The target was a DNA-binding MarR family transcriptional regulator from Rhodospirillales.

Target sequence: MACDPSPEPRFIDGYLPYLLARASHAVSSEFHARLKAQGIGVVEWRVLASLSGSSGEAVGTLAAACLMQQPTMTKLIGRMALEGLVERHAEPGDRRIVRVGLTPRGAAIAAELTEAARAHEAELTAAMPDDQAGTMRALLRGLIDRSGA

Starting minibinder sequence: GKVTQEQAKNAIEKVYDKYKPDLWQTAHIQNSDPMMTSLEDIEDIIDFGKDPEDMLEEAEEALNDLKPFIPDSDADRMIREVYRNL

Backbone model:
């Protein structure tokens, strides 16, 4: 009981993984508000983005890529199929594998949202002096590569 | 007699808004992508859910998905609070 969170835990405020999580959430929340204005959910966007440029993904692969449990992804895919954004296909040769791909309407929406995401990123980086965006990308890439991701 | 979409939305949203600051702080401190995804799913249910029974079931599932990251009793309390708000 004695551990009331301090109003400002000094270590955690400068801890890089915490800063990265908070920064990612703050920046993406701006774009998510634009998605909301267009009637697109955040997890729907994640599925659309994951499928963009793909010929189709197994549901389990898609669930892992979107950081969702497979039963939750299955329900989401069902809703997105009813909205005409995705379609399900049985894998030739193994009918237990369900693949998910974008419909033409889903692909058009995914492309539009990707362009909006690029525009949002351009606005973000235009506020940065000189080539700080390029430096930041290089540093982040280095951290990812160091972990073997 | 049946729960309406607006009633389901309000019931879920009241609980989410109450706990949102603590949940997001926990997710950021743990740097937990799965926890952040569950919170985003709850937001989508609130903002875009259409069928009230599906919304309630999906919200319950999303709150249960928080259990690896928060005490089970806290997740269970949130679920009970959603249904109490109906």
């Amino acid at each position: 009981m004695a551990c009331d969170p301090s109003p400002e835990p000094r270590f955690i405020d400068g801890y890089l993984p915490y800063l990265l999580a908070r920064a990612s959430h703050a920046v993406s929340s701006e774009f998510h508000a634009r998605l909301k204005a267009q009637g697109i959910g955040v997890v729907e966007w994640r599925v659309l983005a994951s499928l963009s440029g793909s010929s189709g993904e197994a549901v389990g692969t898609l669930a892992a890529a979107c950081l969702m449990q497979q039963p939750t992804m299955t329900k989401l895919i069902g809703r997105m199929a009813l909205e005409g954004l995705v379609e399900r296909h049985a894998e030739p040769g193994d009918r237990r594998i369900v693949r998910v791909g974008l419909t033409p309407r889903g692909a058009a929406i995914a492309a539009e949202l990707t362009e909006a995401a690029r525009a949002h990123e351009a606005e973000l980086t235009a506020a940065m002096p000189d080539d700080q965006a390029g430096t930041m990308r290089a540093l982040l890439r280095g951290l990812i590569d160091r972990s073997g991701a | 007699g049946k729960v309406t979409q607006e009633q389901a939305k309000n019931a879920i949203e009241k609980v989410y808004d109450k706990y949102k600051p603590d949940l997001w702080q926990t997710a950021h401190i743990q740097n937990s992508d799965p926890m952040m995804t569950s919170l985003e799913d709850i937001e989508d249910i609130i903002d875009f859910g259409k069928d009230p029974e599906d919304m309630l079931e999906e919200a319950e599932e999303a709150l249960n998905d928080l259990k690896p990251f928060i005490p089970d009793s806290d997740a269970d309390r949130m679920i009970r609070e959603v249904y109490r708000n109906l």

All structures and outcomes described here were predicted by computation, and none was checked by experiment.

## Candidate 1: I29L + M36W

The pair I29L + M36W gave a predicted loss against the starting design, which remained the parent sequence. Binder Ile29, in helix 1, had rested against target Ile12 and Tyr18, while Met36, in helix 2, had only grazed target Ala21. The candidate could not be placed reliably on the target, so the effects of shifting a branch point and adding a bulky indole remained unexplained.

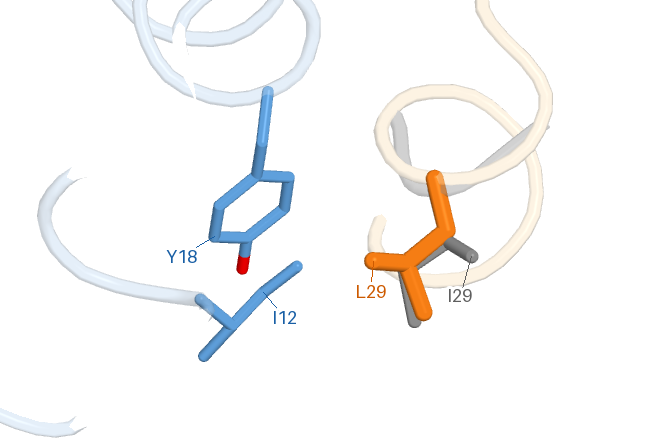
The I29L substitution, with the old side chain in gray, the new one in orange and target Ile12 and Tyr18 in blue. Throughout, dashed lines are the polar contacts of just the one model drawn; the description keeps to bonds found in a majority of the models.

## Candidate 2: D33L + F48E

Combining D33L + F48E produced a predicted loss. In helix 2, binder Asp33 had touched target Leu67, and Phe48 had covered target Lys36, Gly39, Ile40 and Gly41. A carboxylate is a poor substitute for a ring lying across such a glycine-rich loop, but without a dependable model of the new complex, neither substitution could be blamed.

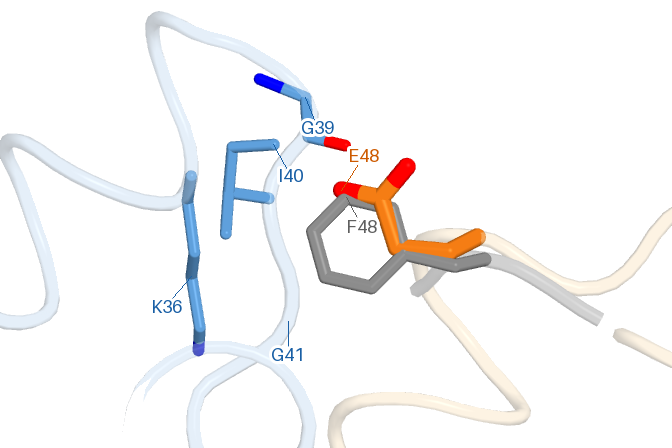
F48E beside target Lys36, Gly39, Ile40 and Gly41.

## Candidate 3: N31F + E58G

With N31F + E58G, the result was a predicted loss. Binder loop residue Asn31 had lain at the edge of target Pro17 and Ala21, and Glu58, in helix 3, had formed a salt bridge with target Arg79. Glycine cannot supply that charge and tends to loosen helices. This may have contributed, although the candidate's binding geometry was uncertain.

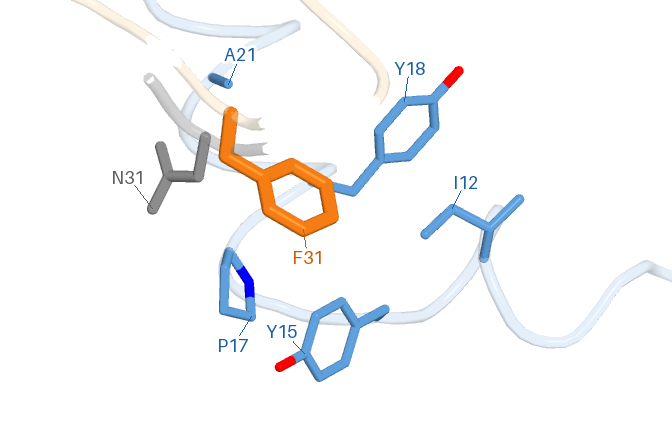
N31F near target Ile12, Tyr15, Pro17, Tyr18 and Ala21.

## Candidate 4: H28Y + D44Y

The substitutions H28Y + D44Y led to a predicted loss. Binder His28 had sat among target Tyr18, Ala21, Arg22 and His25, hydrogen bonding to the last. Binder Asp44 had made hydrogen bonds to the backbone of target Val42 and Val43, which a long phenolic side chain would be unlikely to reproduce. No trustworthy arrangement of the complex emerged to test that reading.

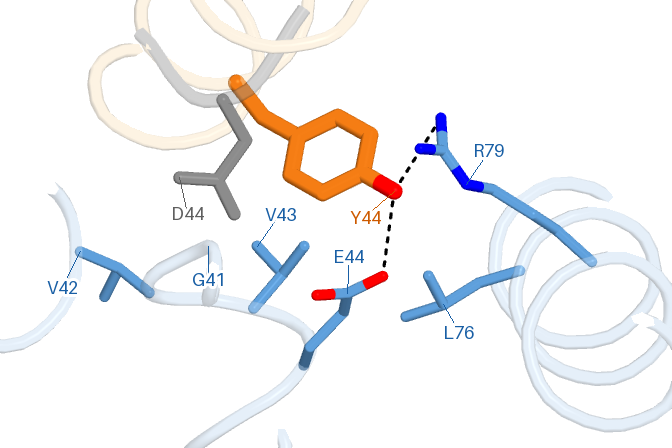
D44Y with target Gly41, Val42, Val43 and Glu44.

## Candidate 5: H28F + E40Y

H28F + E40Y brought a predicted gain and became the parent sequence. In helix 1, binder Phe28 kept the packing against target Tyr18, Ala21, Arg22 and His25 without histidine's hydrogen bond. In helix 2, Tyr40 gave up glutamate's salt bridge to target Arg46 but spread across His25, His32, Val42 and Arg46.

Elsewhere, binder Gln25 acquired a hydrogen bond to target Tyr18, and binder Met36 settled against target Ala21. Broader packing plausibly outweighed the lost polar contacts, though the share of each substitution was unknown.

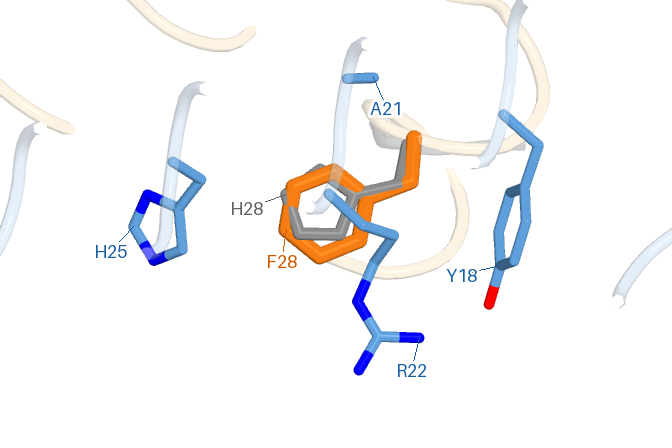
H28F among target Tyr18, Ala21, Arg22 and His25.

## Candidate 6: D41Y

The single substitution D41Y yielded a large predicted gain and was carried forward. Binder Asp41, in helix 2, had scarcely reached target Val43, Met68, Thr72 and Arg79, whereas tyrosine packed against the first three. The ring probably filled a mostly nonpolar patch ill suited to a short, charged side chain. The gain came even though binder Met36 drew back from target Ala21.

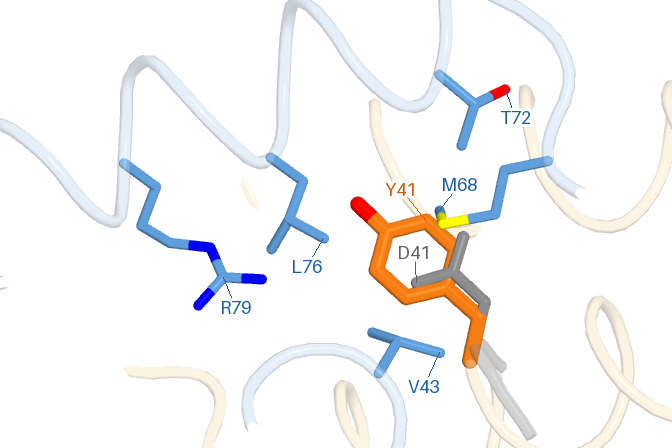
D41Y facing target Val43, Met68, Thr72, Leu76 and Arg79.

## Candidate 7: Y41S + D65T

For Y41S + D65T, a loss was predicted. Binder Ser41 only brushed target Val43 and Met68, where tyrosine had packed. In helix 3, Asp65 had leaned on target Gln69 and hydrogen bonded to Thr72, while threonine kept just a marginal contact with Gln69. A hydrogen bond in the parent between binder Tyr40 and target His25 also disappeared. Either substitution could have been costly.

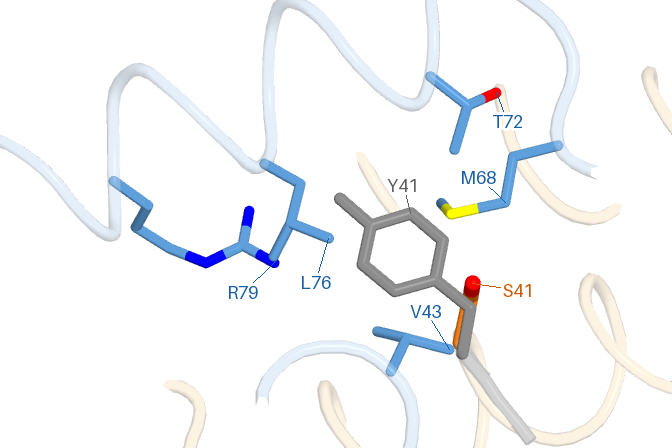
Y41S with target Val43, Met68 and Thr72.

## Candidate 8: Y40T

On its own, Y40T caused a predicted loss. Binder Tyr40 had spanned target His25, His32 and Val42 and hydrogen bonded to His25; threonine reached only Val42. The small, β-branched side chain appeared too short to cover this surface, and tyrosine was retained.

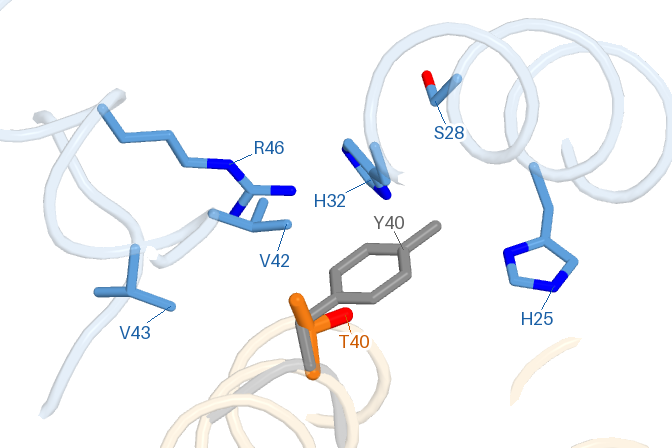
Y40T opposite target His25, His32 and Val42.

## Candidate 9: N31G + Y40F

N31G + Y40F left the prediction essentially unchanged, and the parent sequence was kept. Binder Phe40 preserved the packing against target His25, His32 and Val42 but lacked the hydrogen bond. Binder Gly31 loosened the contact that asparagine had made with target Pro17, while binder Met36 returned to target Ala21. Unless the two effects cancelled, the ring at position 40 mattered more than its hydroxyl.

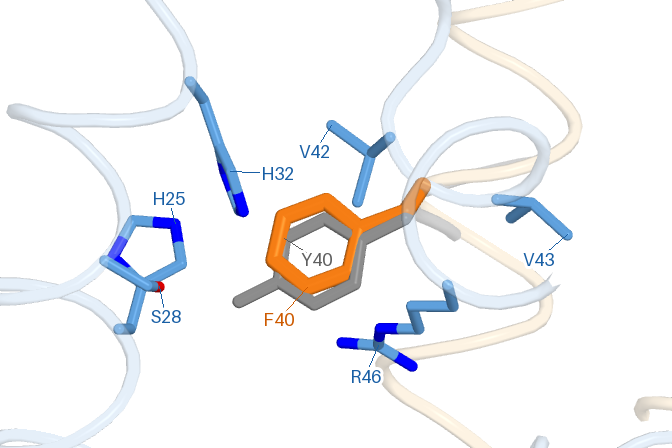
Y40F alongside target His25, His32 and Val42.

## Candidate 10: N31L + D47W

Introducing N31L + D47W resulted in a large predicted loss. In helix 2, binder Trp47 still touched target Lys36 but could not replace aspartate's salt bridge to it. Binder Leu31 extended the loop's contact from target Pro17 to Tyr15 and Tyr18 as well, and binder Tyr41 reached target Leu76. Added packing thus did not ensure a gain. The missing charge pair was a plausible cause, although leucine might also have strained the loop.

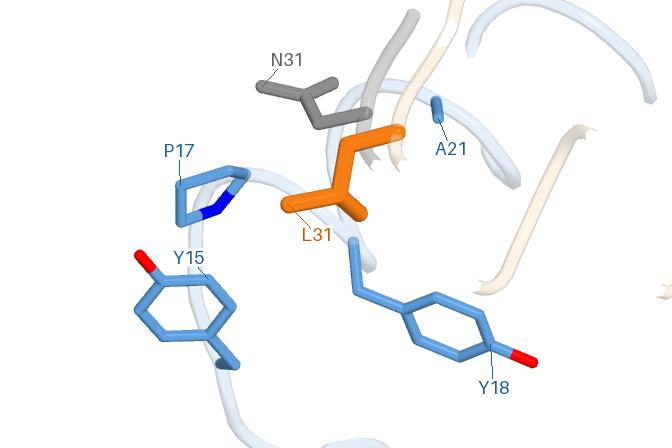
N31L next to target Tyr15, Pro17, Tyr18 and Ala21.

## Candidate 11: T37M

T37M was predicted to be about neutral and was not adopted. Binder Thr37, in helix 2, had hydrogen bonded to target Arg46 and rested on Leu67. Methionine instead lay against target Val43 and Arg46, while binder Pro34 took up contact with Leu67. The new packing seemed to offset the lost hydrogen bond.

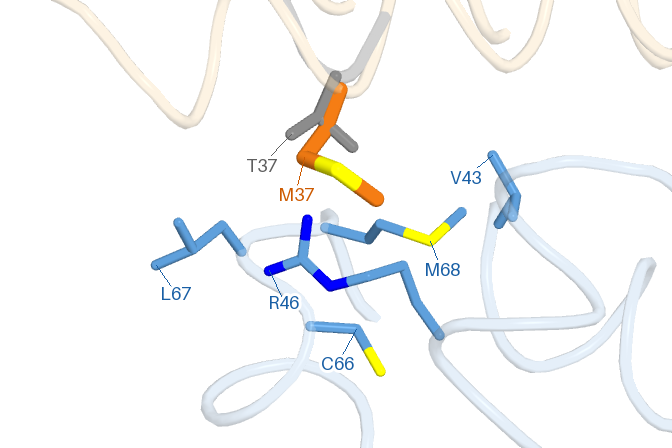
T37M amid target Val43, Arg46, Cys66, Leu67 and Met68.

## Candidate 12: F28I + Y41F

The candidate carrying F28I + Y41F showed a large predicted loss. Binder Ile28 held on to target Tyr18 and His25 but no longer packed against Ala21 or Arg22, and binder Tyr40 lost its packing with target His25. Binder Phe41 kept tyrosine's partners, target Val43, Met68 and Thr72, and added Leu76. The contacts pointed toward removal of the flat ring at position 28, though that substitution was not tested alone.

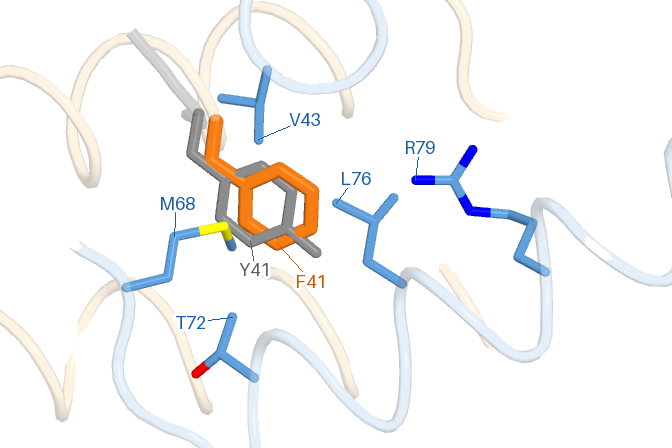
Y41F against target Val43, Met68, Thr72 and Leu76.

## Candidate 13: N31G + E61D

Together, N31G + E61D gave a predicted gain, and both entered the parent sequence. Binder Gly31 only skimmed target Pro17 and Ala21, whereas asparagine had packed against Pro17. In helix 3, Glu61 had been marginally in contact with target Pro71, Thr72 and Lys75, as aspartate was with the last two.

These local contacts did not explain the gain. Binder Ile29 and Met36 did regain packing against target Ile12 and Ala21, respectively, so a small readjustment of the interface may have helped.

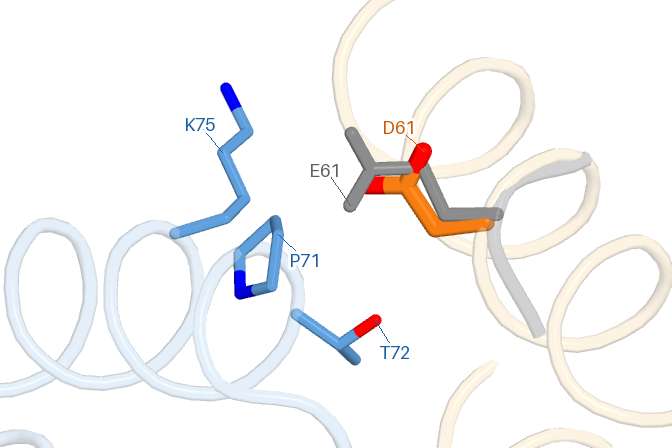
E61D near target Pro71, Thr72 and Lys75.

## Candidate 14: D33G

D33G produced a predicted gain and was taken into the parent sequence. Binder Asp33, early in helix 2, had pressed against target Leu67, which glycine hardly touched. No new contact at this position accounted for the result. Removing a carboxylate from beside a nonpolar side chain may have eased the cost of shedding water, or glycine may have relaxed the backbone.

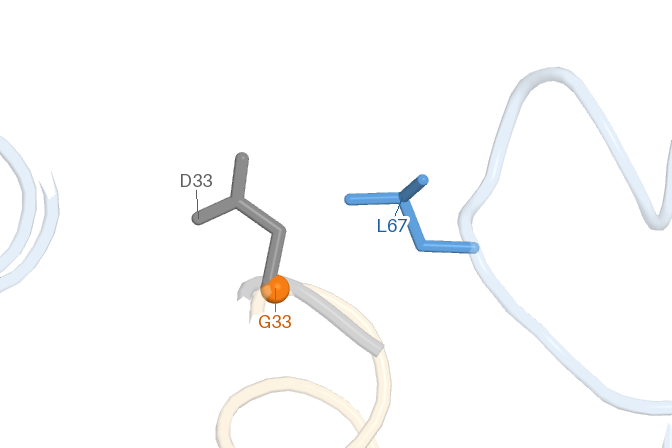
D33G beside target Leu67.

## Candidate 15: D44N

The substitution D44N incurred a predicted loss. Binder Asp44, in helix 2, had fitted against target Gly41 and Val42 and hydrogen bonded to the backbone of Val42 and Val43. Asparagine, despite its similar size, lost those bonds and simply packed against Val43. A carboxylate can accept hydrogen bonds on both oxygens, which probably suited consecutive backbone NH groups better than an amide could.

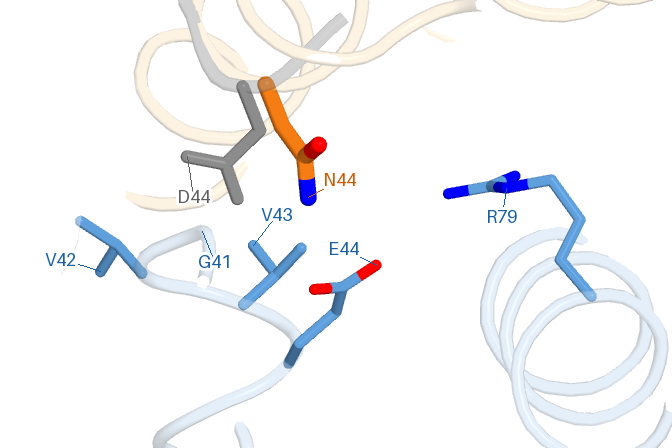
D44N at target Gly41, Val42, Val43 and Glu44.

## Candidate 16: Y40L + Y41F

With Y40L + Y41F, neither a clear gain nor a loss was predicted, so the parent sequence stood. Binder Leu40 retained target His32 but gave up His25 and Val42, while binder Phe41 again added target Leu76 to its partners. Leucine shared the His32 contact with tyrosine and phenylalanine, whereas threonine had lacked it. That reach may have been what counted, although compensation by Phe41 could not be excluded.

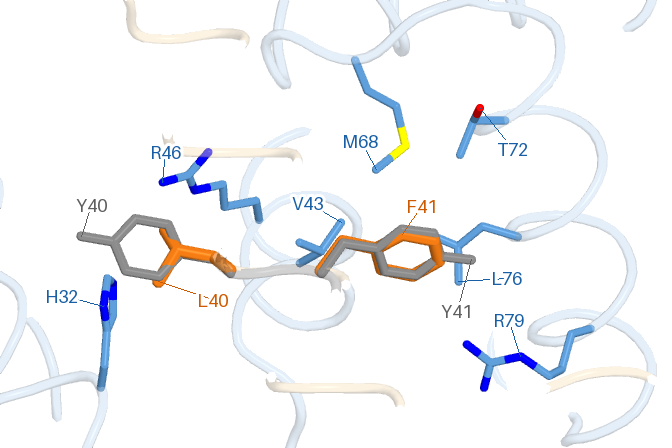
Y40L + Y41F with target His32, Val43, Met68, Thr72 and Leu76.

## Candidate 17: F28Y + T37F

F28Y + T37F registered a predicted loss. Binder Tyr28 kept phenylalanine's packing and added a hydrogen bond to target His25, while binder Tyr40 lost its own bond to that histidine. Binder Phe37 lay against target Arg46 and Leu67 without threonine's hydrogen bond. Methionine had shed the same bond without apparent cost, so ring bulk at position 37 or the added hydroxyl at 28 seemed a likelier cause.

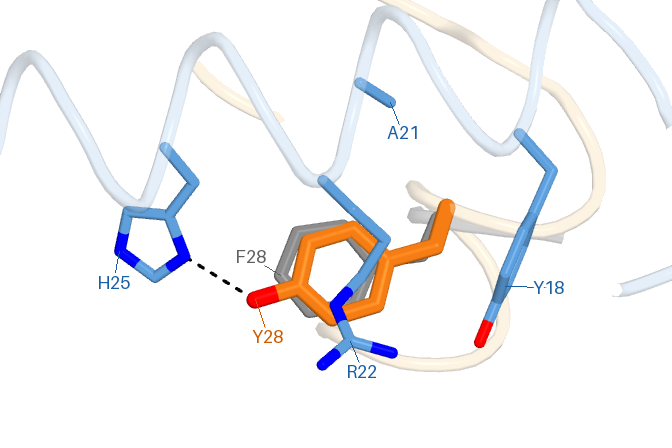
F28Y among target Tyr18, Ala21, Arg22 and His25.

## The resulting design

Candidate 14 was the best overall, with a large predicted gain over the start and a confidently modelled interface. It carried H28F + N31G + D33G + E40Y + D41Y + E61D.

Final sequence: GKVTQEQAKNAIEKVYDKYKPDLWQTAFIQGSGPMMTSLYYIEDIIDFGKDPEDMLEEAEDALNDLKPFIPDSDADRMIREVYRNL

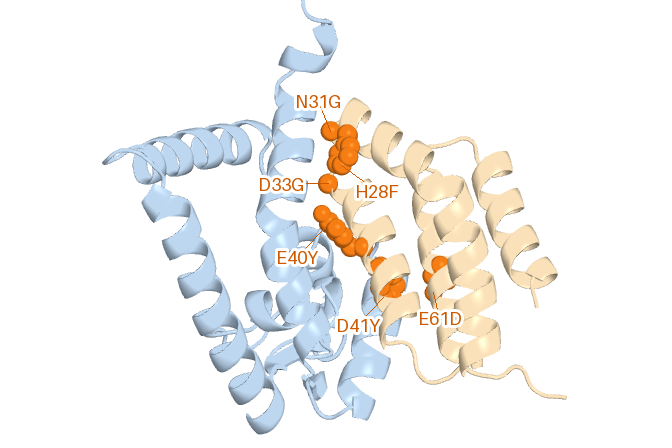
The whole final complex, with the target in pale blue, the binder in pale orange and side chains that differ from the start as orange spheres.

## What the predictions favored

The predictions favored large, mostly nonpolar side chains at three binder positions: Phe28 against target Tyr18, Ala21, Arg22 and His25; Tyr40 across target His25, His32 and Val42; and Tyr41 on target Val43, Met68 and Thr72. Position 41 gave the clearest evidence for a ring. The hydroxyls at 40 and 41 appeared dispensable, and leucine was tolerated at 40 alongside Phe41. Binder Phe48 covered the target loop from Gly39 to Gly41.

Among polar residues, the best-supported choice was Asp44, bonded to the backbone of target Val42 and Val43. In the final model, binder Asp47, Glu58 and Asp61 also formed salt bridges with target Lys36, Arg79 and Lys75, respectively, and Asp65 hydrogen bonded to target Thr72, though none was varied alone. Glycine was preferred to aspartate at 33, and position 37 accepted threonine or methionine.

The predictions argued against short polar side chains at 40 and 41 and an amide at 44. Paired substitutions suggested, less firmly, avoiding isoleucine or tyrosine at 28, a charge at 48 and removal of the acids facing the target's basic residues.